# Antibody variants against the helical face of SH3 domain-binding glutamic acid-rich-like protein 3

A glutamate projecting from a helix lies at the center of this site on human SH3 domain-binding glutamic acid-rich-like protein 3. The binder is an antibody Fv, with a heavy chain (HC) and a light chain (LC).

Target sequence: SGLRVYSTSVTGSREIKSQQSEVTRILDGKRIQYQLVDISQDNALRDEMRALAGNPKATPPQIVNGDQYCGDYELFVEAVEQNTLQEFLKLA

Starting design: VH: QVQLVQSGAEVKKPGASVKVSCKASGYNFRIQVIHWVRQAPGQGLEWVGWIRPRRGKTFYAQKFRGRVTMTRDTSISTAYMELSRLRSDDTAVYYCARSFNFLLPDEIDFGPWGRGTLVTVSS VL: QAVLTQPPSVSGAPGQRVTISCTGSSSNIGSGNYVHWYQQLPGTAPKLLIYENNERPSGVPDRFSGSKSGTSASLAITGLQAEDEADYYCQSADYSKRSVVFGGGTQLTVL

The predicted pose of the binder on its target:
Amino acid sequence: SGLRVYSTSVTGSREIKSQQSEVTRILDGKRIQYQLVDISQDNALRDEMRALAGNPKATPPQIVNGDQYCGDYELFVEAVEQNTLQEFLKLA
Amino acid sequence: QVQLVQSGAEVKKPGASVKVSCKASGYNFRIQVIHWVRQAPGQGLEWVGWIRPRRGKTFYAQKFRGRVTMTRDTSISTAYMELSRLRSDDTAVYYCARSFNFLLPDEIDFGPWGRGTLVTVSS
Amino acid sequence: QAVLTQPPSVSGAPGQRVTISCTGSSSNIGSGNYVHWYQQLPGTAPKLLIYENNERPSGVPDRFSGSKSGTSASLAITGLQAEDEADYYCQSADYSKRSVVFGGGTQLTVL
């Protein structure tokens, strides 16, 4: 109930578009429920994402569970590659 | 700016091996996939396989399994493709190309491409 | 034969509209996989022209457009210019072959 993926629907970055799409497609394929939070809708959402990440320059995708920061794209792909995604997402 | 710089042209005899390099700059080499695509003279594009640089995982097109080995050296942001037991029909320009998708490489667009490395296999 | 079928050649006069077709099957385009397009000028590496069916990278003029329907995709070029004379390749993924697949290429001639 607390898993959120911060994303942006408005970006000129092909890297950001690809990374956030890959995160959501992997989660969908594993049937893991999450809320997609579009930071382009409100600067408060971008500030929230950056505060949770502890990084004032953080960009999507960022993954959180409730008030706990899970990580960015690089950490997500590491978790998938090492088969530790449940721990990364703090679902256990 | 993102660049892929490939090693120079090679001339080989049948039965030999060739190792082509692809040096990347301008992005995080560890999290984006490098593909190898070849093009025989006057022919279309043929996918050879990919390497994930982070842990060196590879996947090869069936036609090349057993003859191709893809490796990388993350300390110098360089990917390699080695093709063994060369035949005359391996004569082609070999391209490296980056894709953004790390975990779902089958949904890939490629960019940028290296300029290509001509490998000529002749008796 | 190429997994994705393209006409070997198309031609048009300056200012005209041309289209290049790319026909696949249920295991690639028909399964919902994206189609990407590349332009290859003589003696050069391919260059990404259209990605994810209909998206243009920065620097690609808006006279290039793409579409996808069913098992087929199409690249349209309007306002044809001499500099558009090149080979064009479509590309997708094929889940039954577990591979990247390309079209056989289309040589565009500007008359």

Every structure and every effect on binding described here comes from computational prediction, and none is measured. Numbering is sequential along each chain and follows no antibody scheme. Binder residues carry HC or LC, and residues without a prefix belong to the target.

In the starting model, the central glutamate, E22, accepts hydrogen bonds from the CDR-H3 backbone at HC F102, HC L103 and HC L104. Their side chains cover a patch that includes I26, V77 and V80. Arginines in CDR-H1 and CDR-H2 pair with E74 and E78, while acidic CDR-H3 residues pair with R14 and R25. Each step is made on the working design, the best variant so far, and is compared with it.

## CDR-H3 along the E22 helix

Step 1 swaps F to P at HC position 100 and E to P at HC position 107, and the variant is predicted to bind more weakly. Beforehand, HC F100 rests against R14, E15 and S18, and HC E107 forms a salt bridge with R25. The variant cannot be placed reliably on the target, so its contacts are unknown. Proline restricts the backbone and lacks an amide hydrogen, so the loop may lose its shape along with those side chains.

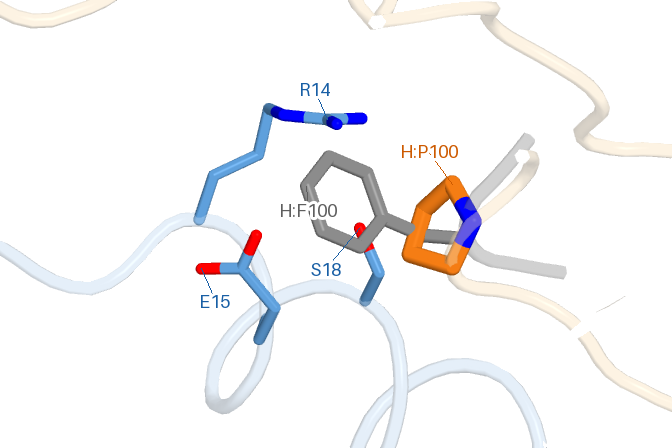
F to P at HC position 100 is shown near R14, E15 and S18, with the old side chain gray, the new one orange and target residues blue. In every panel, a dashed line is a polar contact in that particular model; the text follows the consensus of the predictions, so the two can differ.

Step 2 combines F to L at HC position 102 with E to L at HC position 107. The pair outperforms the start in silico and becomes the working design. Whereas HC F102 lies on V77 and E81, HC L102 lies along S18, Q19 and E22 and gives up its backbone bond to E22. HC L107 trades the R25 salt bridge for packing against E22. Leucine may fit this helix better, and removing an acid near E22 may ease repulsion, but the two contributions cannot be separated.

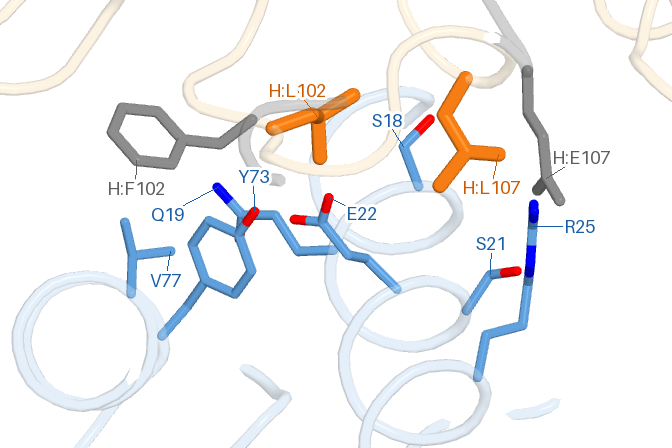
F to L at HC position 102 and E to L at HC position 107 are shown with S18, Q19, E22, R25 and V77.

## CDR-H2 and the CDR-H3 tip

In step 3, R to E at HC position 54 and L to H at HC position 103 produce a large predicted loss. In the working design, HC R54 of CDR-H2 pairs with E74, and HC L103 nestles among E22, I26, V77, V80 and E81. No dependable arrangement emerges for the variant. An acid facing E74 and a polar ring on a partly hydrophobic patch are both plausible causes.

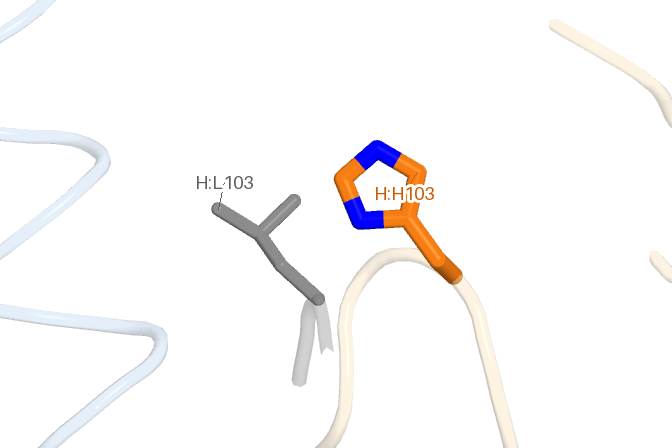
L to H at HC position 103 is shown with the old binder laid onto the new pose and no target residue near enough to draw.

Step 4, R to K at HC position 54 with L to Y at HC position 104, is inferior by the score. HC K54 keeps the charge but pairs with E78 in place of E74. HC L104 touches E22, R25 and I26 and bonds to E22 through its backbone, whereas HC Y104 retains only I26. Nearby, HC L102 lets go of S18 and E22, suggesting that the larger ring displaces the loop tip.

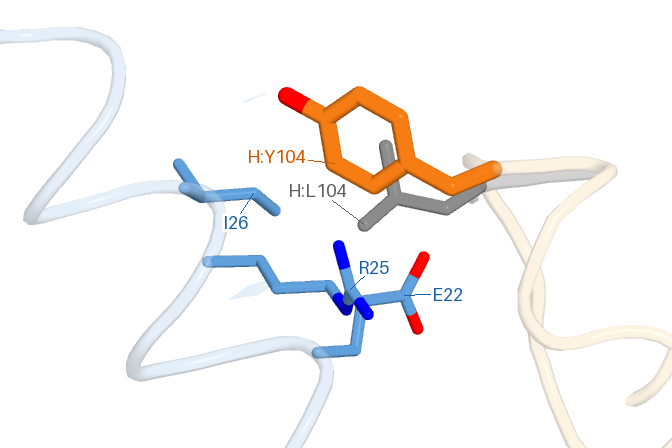
L to Y at HC position 104 is shown beside E22, R25 and I26.

Step 5 changes D to G at HC position 106 and L to P at HC position 107, which is computed to be strongly unfavorable. The salt bridge from HC D106 to R25 disappears, and the glycine makes no lasting contact. HC P107 sits against R25, where the leucine sits against E22. Both the missing charge pair and altered backbone preferences could contribute.

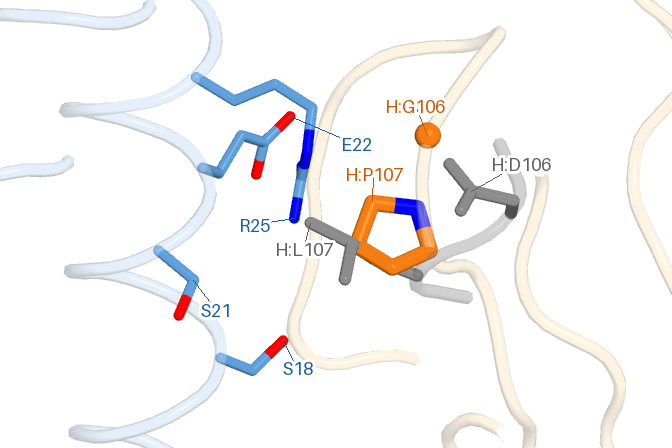
D to G at HC position 106 and L to P at HC position 107 are shown with S18, S21, E22 and R25.

## CDR-H1 and the surface around Y73

Step 6 pairs I to G at HC position 31 with Y to W at LC position 34, and it underperforms in silico. Both positions are peripheral. HC I31 grazes E74, and its replacement grazes Q19 and Y73. In CDR-L1, either ring brushes R25, with tryptophan also reaching S21. These faint contacts explain little, although HC L102 again loses S18 and E22, so the effect may be indirect.

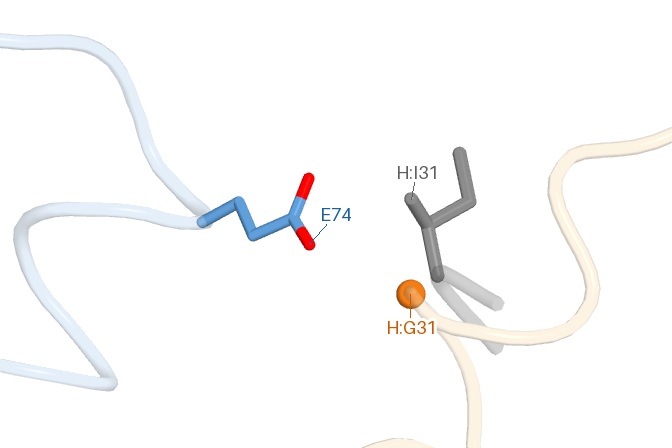
I to G at HC position 31 is shown next to E74.

Step 7 introduces I to K at HC position 31 and N to L at HC position 101. The predicted gain is large, and both swaps are carried forward. HC N101 offers a backbone hydrogen bond to Y73. HC L101 keeps it, adds a backbone bond to Q19 and settles against Y73 and V77. HC K31 only skims E15 and E74, while HC K57 gains a salt bridge with E81. Covering the nonpolar surface of Y73 and V77 is an attractive explanation, though added positive charge near the glutamates may also help.

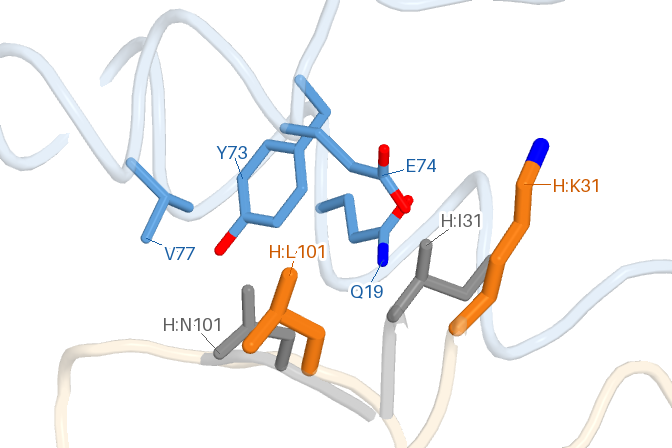
N to L at HC position 101 and I to K at HC position 31 are shown with Q19, Y73, E74 and V77.

## The basic edge at R14 and R25

With D to S at HC position 106 and Y to D at LC position 95, step 8 is predicted to bind much more weakly. HC S106 keeps only a glancing contact with R25 in place of the salt bridge, and HC L104 also loses R25. LC position 95, in CDR-L3, has no stable contact before or after. The lost charge pair is therefore the more visible explanation, and a new hydrogen bond from LC Y34 to R25 apparently cannot replace it.

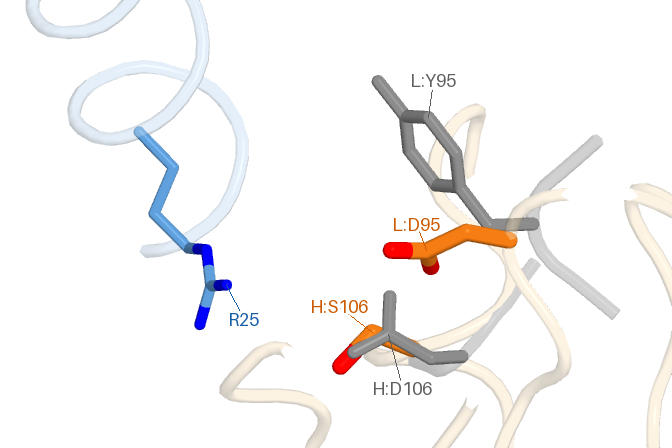
D to S at HC position 106 and Y to D at LC position 95 are shown with R25.

Step 9 swaps F to R at HC position 100 and L to R at HC position 107, and is far inferior by the score. The original side chains lie against R14 and E15, and against E22, respectively. HC R100 hydrogen bonds to S18 and the R14 backbone, and HC R107 to S21. However, they also bring positive charge close to R14 and R25. Repulsion and lost packing probably outweigh the new bonds.

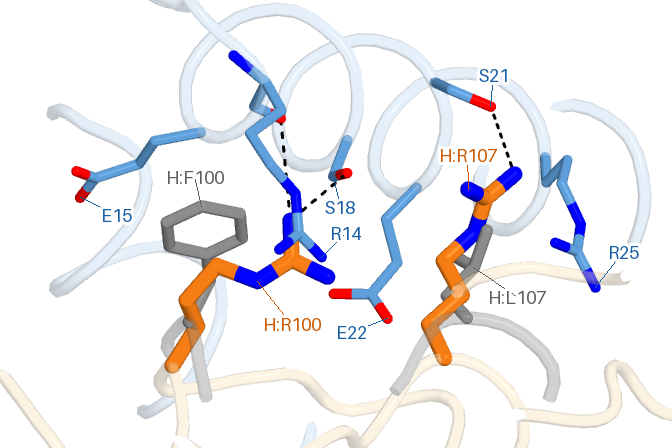
F to R at HC position 100 and L to R at HC position 107 are shown with R14, E15, S18, S21, E22 and R25.

In step 10, D to E at HC position 106 accompanies Y to D at LC position 51, giving a large predicted loss. Despite its conserved charge, HC E106 does not hold R25, which suggests that side-chain length matters. The framework residue LC Y51 leans on R14, whereas LC D51 scarcely reaches R14 or K17. HC L101 also loses its hold on Y73, so the disturbance extends beyond the swapped positions.

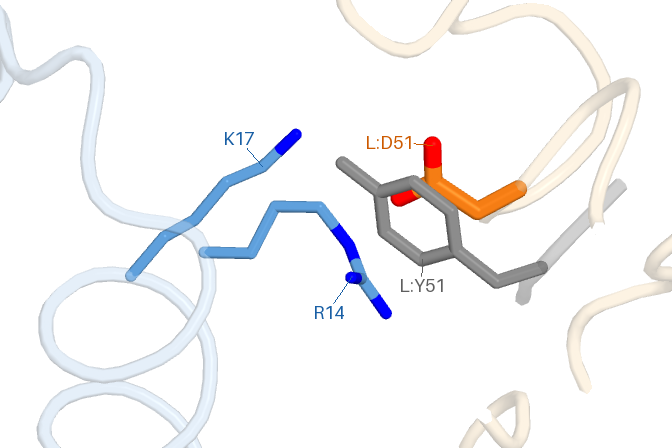
Y to D at LC position 51 is shown near R14 and K17.

Step 11 makes G to D at HC position 111 and N to D at LC position 53. This variant is predicted to bind more tightly and becomes the working design. Neither original residue engages the target. Afterward, HC D111 in CDR-H3 just reaches R14, and LC D53 in CDR-L2 still has no stable partner. Direct contacts do not account for the gain, though longer-range attraction to the target's basic residues might.

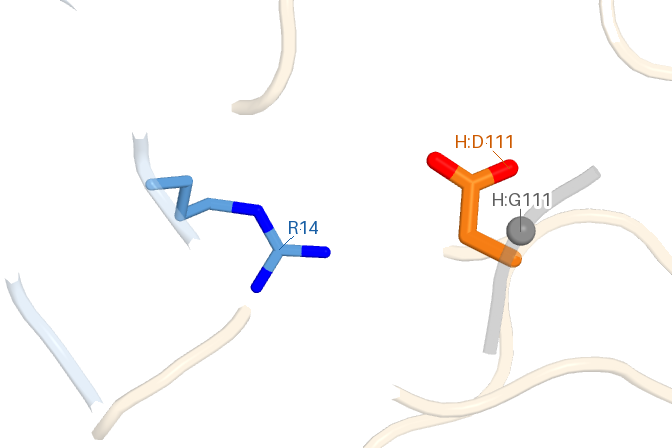
G to D at HC position 111 is shown with R14.

## The packing side chains of CDR-H3

Step 12, F to V at HC position 100 with L to V at HC position 103, underperforms by a wide margin in silico. HC V100 touches E15 and Q19 but no longer covers R14. HC V103 keeps the backbone bond to E22 and contact with V77, yet falls short of I26, V80 and E81. Hydrophobic character alone thus seems insufficient without reach, even though HC D111 now forms a salt bridge with R14.

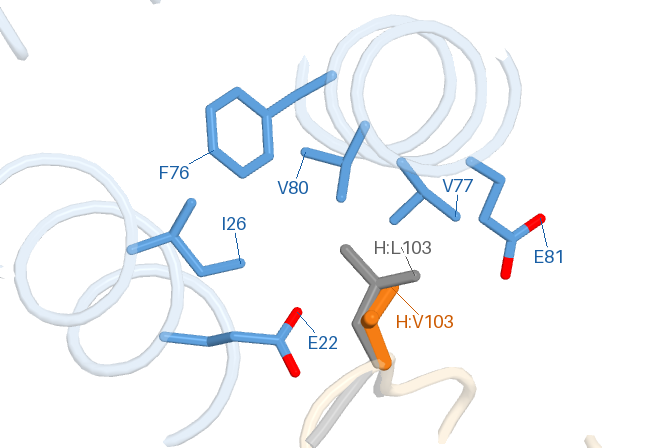
L to V at HC position 103 is shown among E22, I26, F76, V77, V80 and E81.

Step 13 tests F to Y at HC position 100 and L to Y at HC position 107. Predicted binding is essentially unchanged, and the working design stays as it is. HC Y100 covers R14 and E15 just as phenylalanine does. HC Y107 keeps E22, extends to R25 and hydrogen bonds to S21. Losses elsewhere, including the bond from HC Q32 to E15, may offset these additions.

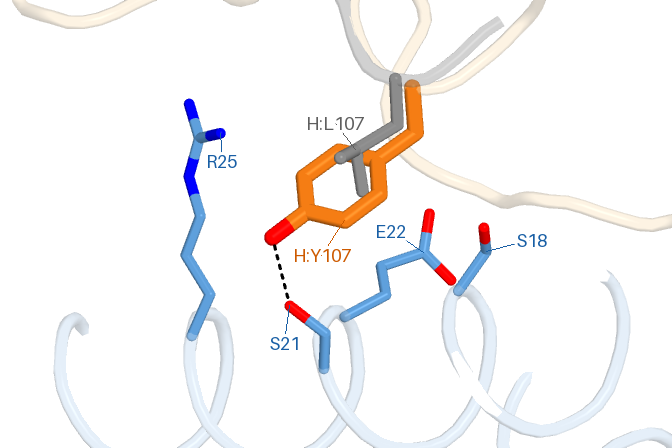
L to Y at HC position 107 is shown with S18, S21, E22 and R25.

Step 14 applies L to F at HC position 102 and D to S at HC position 106, a combination computed to be unfavorable. HC F102 keeps S18 and Q19 but shifts from E22 to E15. Serine again fails to preserve the R25 salt bridge, and HC L101 loses V77 and its backbone bond to Y73. The result is consistent with a preference for aspartate at HC position 106, although the bulkier ring may share the blame.

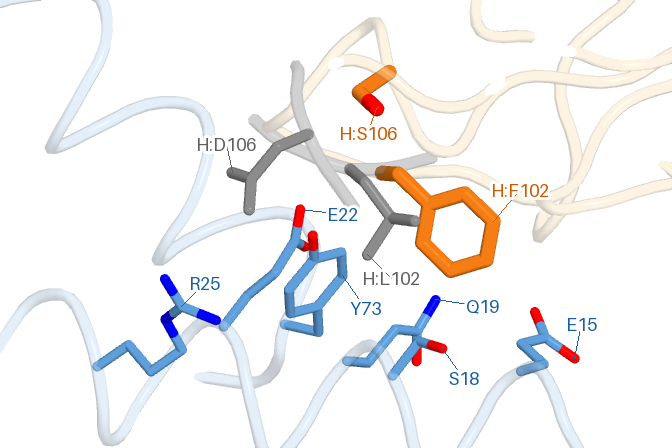
L to F at HC position 102 and D to S at HC position 106 are shown with E15, S18, Q19, E22 and R25.

## The acidic rim and the surface around E15

In step 15, K to R at HC position 31 and R to N at HC position 54 leave the design about level by the score, and neither is kept. HC R31 turns the lysine's faint contacts into salt bridges with E15 and E74, while HC N54 gives up the arginine's bridge to E74. The two effects may cancel, with E74 simply taking its partner from another loop.

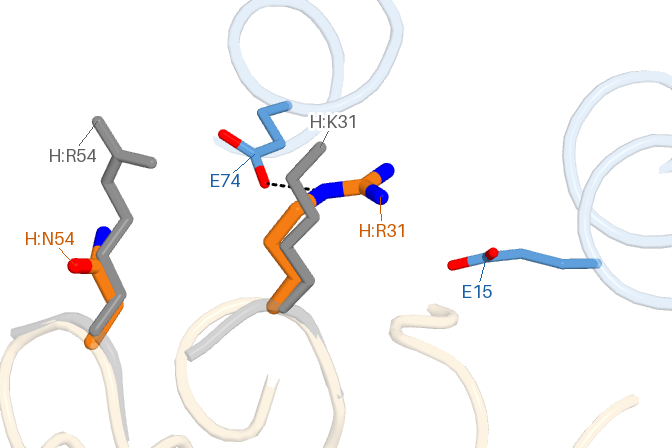
K to R at HC position 31 and R to N at HC position 54 are shown with E15 and E74.

Step 16 joins K to R at HC position 57 with F to R at HC position 100, and much weaker binding is predicted. HC R57 preserves the salt bridge with E81. HC R100 still lies against R14 and E15 and bonds to S18, but its charge sits beside that of R14, and HC L101 loses its packing against Y73. Since the CDR-H2 swap keeps its contact, HC R100 is the likelier cause.

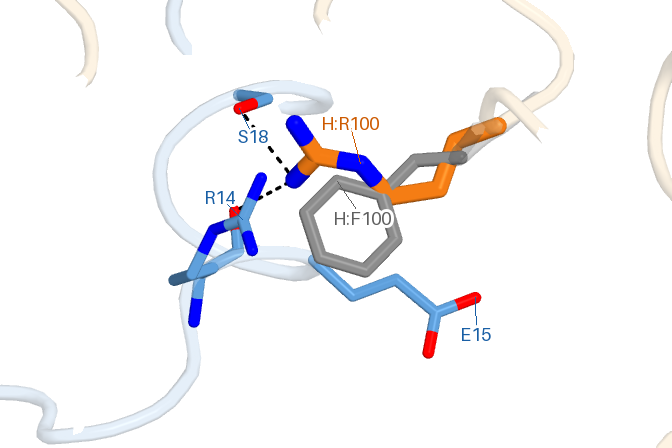
F to R at HC position 100 is shown against R14, E15 and S18.

Step 17 combines F to R at HC position 100 with L to F at HC position 102 and is computed to be strongly unfavorable. HC F102 meets S18, Q19 and E22, as the leucine does. HC R100 no longer packs against R14 yet stays close to its charge, and the hydrogen bonds from HC Q32 to E15 and from HC L101 to Q19 vanish. Every variant carrying this arginine shows a large predicted loss, which points to a charge mismatch with R14.

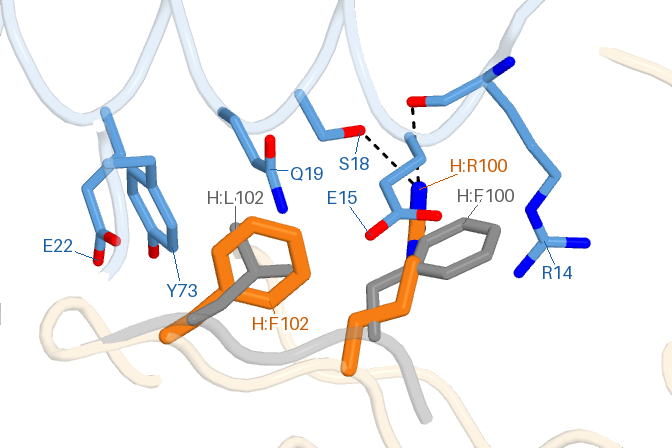
F to R at HC position 100 and L to F at HC position 102 are shown with R14, E15, S18, Q19, E22 and Y73.

## The whole interface

The best design of the series is that of step 11, which is far superior to the start by the score. It carries HC K31, HC L101, HC L102, HC L107, HC D111 and LC D53.

Final design: VH: QVQLVQSGAEVKKPGASVKVSCKASGYNFRKQVIHWVRQAPGQGLEWVGWIRPRRGKTFYAQKFRGRVTMTRDTSISTAYMELSRLRSDDTAVYYCARSFLLLLPDLIDFDPWGRGTLVTVSS VL: QAVLTQPPSVSGAPGQRVTISCTGSSSNIGSGNYVHWYQQLPGTAPKLLIYEDNERPSGVPDRFSGSKSGTSASLAITGLQAEDEADYYCQSADYSKRSVVFGGGTQLTVL

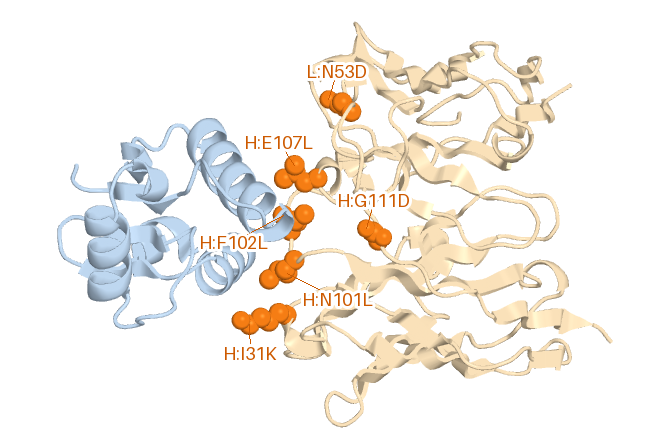
The final complex is shown with the target pale blue, the binder pale orange and the side chains that differ from the start as orange spheres.

Because all swaps come in pairs, preferences at single positions are inferences. The predictions favor a hydrophobic CDR-H3 tip that presents its backbone to E22 at HC positions 103 and 104. Leucine suits HC positions 101 to 104, covering Y73, V77, V80, I26 and the helix surface from S18 to R25. HC position 100 is best served by an aromatic ring over R14 and E15, and HC position 107 by an uncharged residue such as leucine or tyrosine.

Around this core, the predictions favor locally matched charge. HC D106 pairs with R25, while HC D109 and the ring of LC Y51 meet R14, with added acids at HC position 111 and LC position 53 jointly favored. Basic residues at HC positions 52, 54, 55 and 57 face E74, E78 and E81, although arginine at HC position 31 appears able to stand in for HC R54.

The predictions argue against arginine beside R14 or R25, an acid facing E74, proline at HC position 100 or 107, and replacing HC D106, even with glutamate. They also disfavor valine at HC positions 100 and 103 together, and variants that put rings in place of the leucines at HC positions 102 to 104.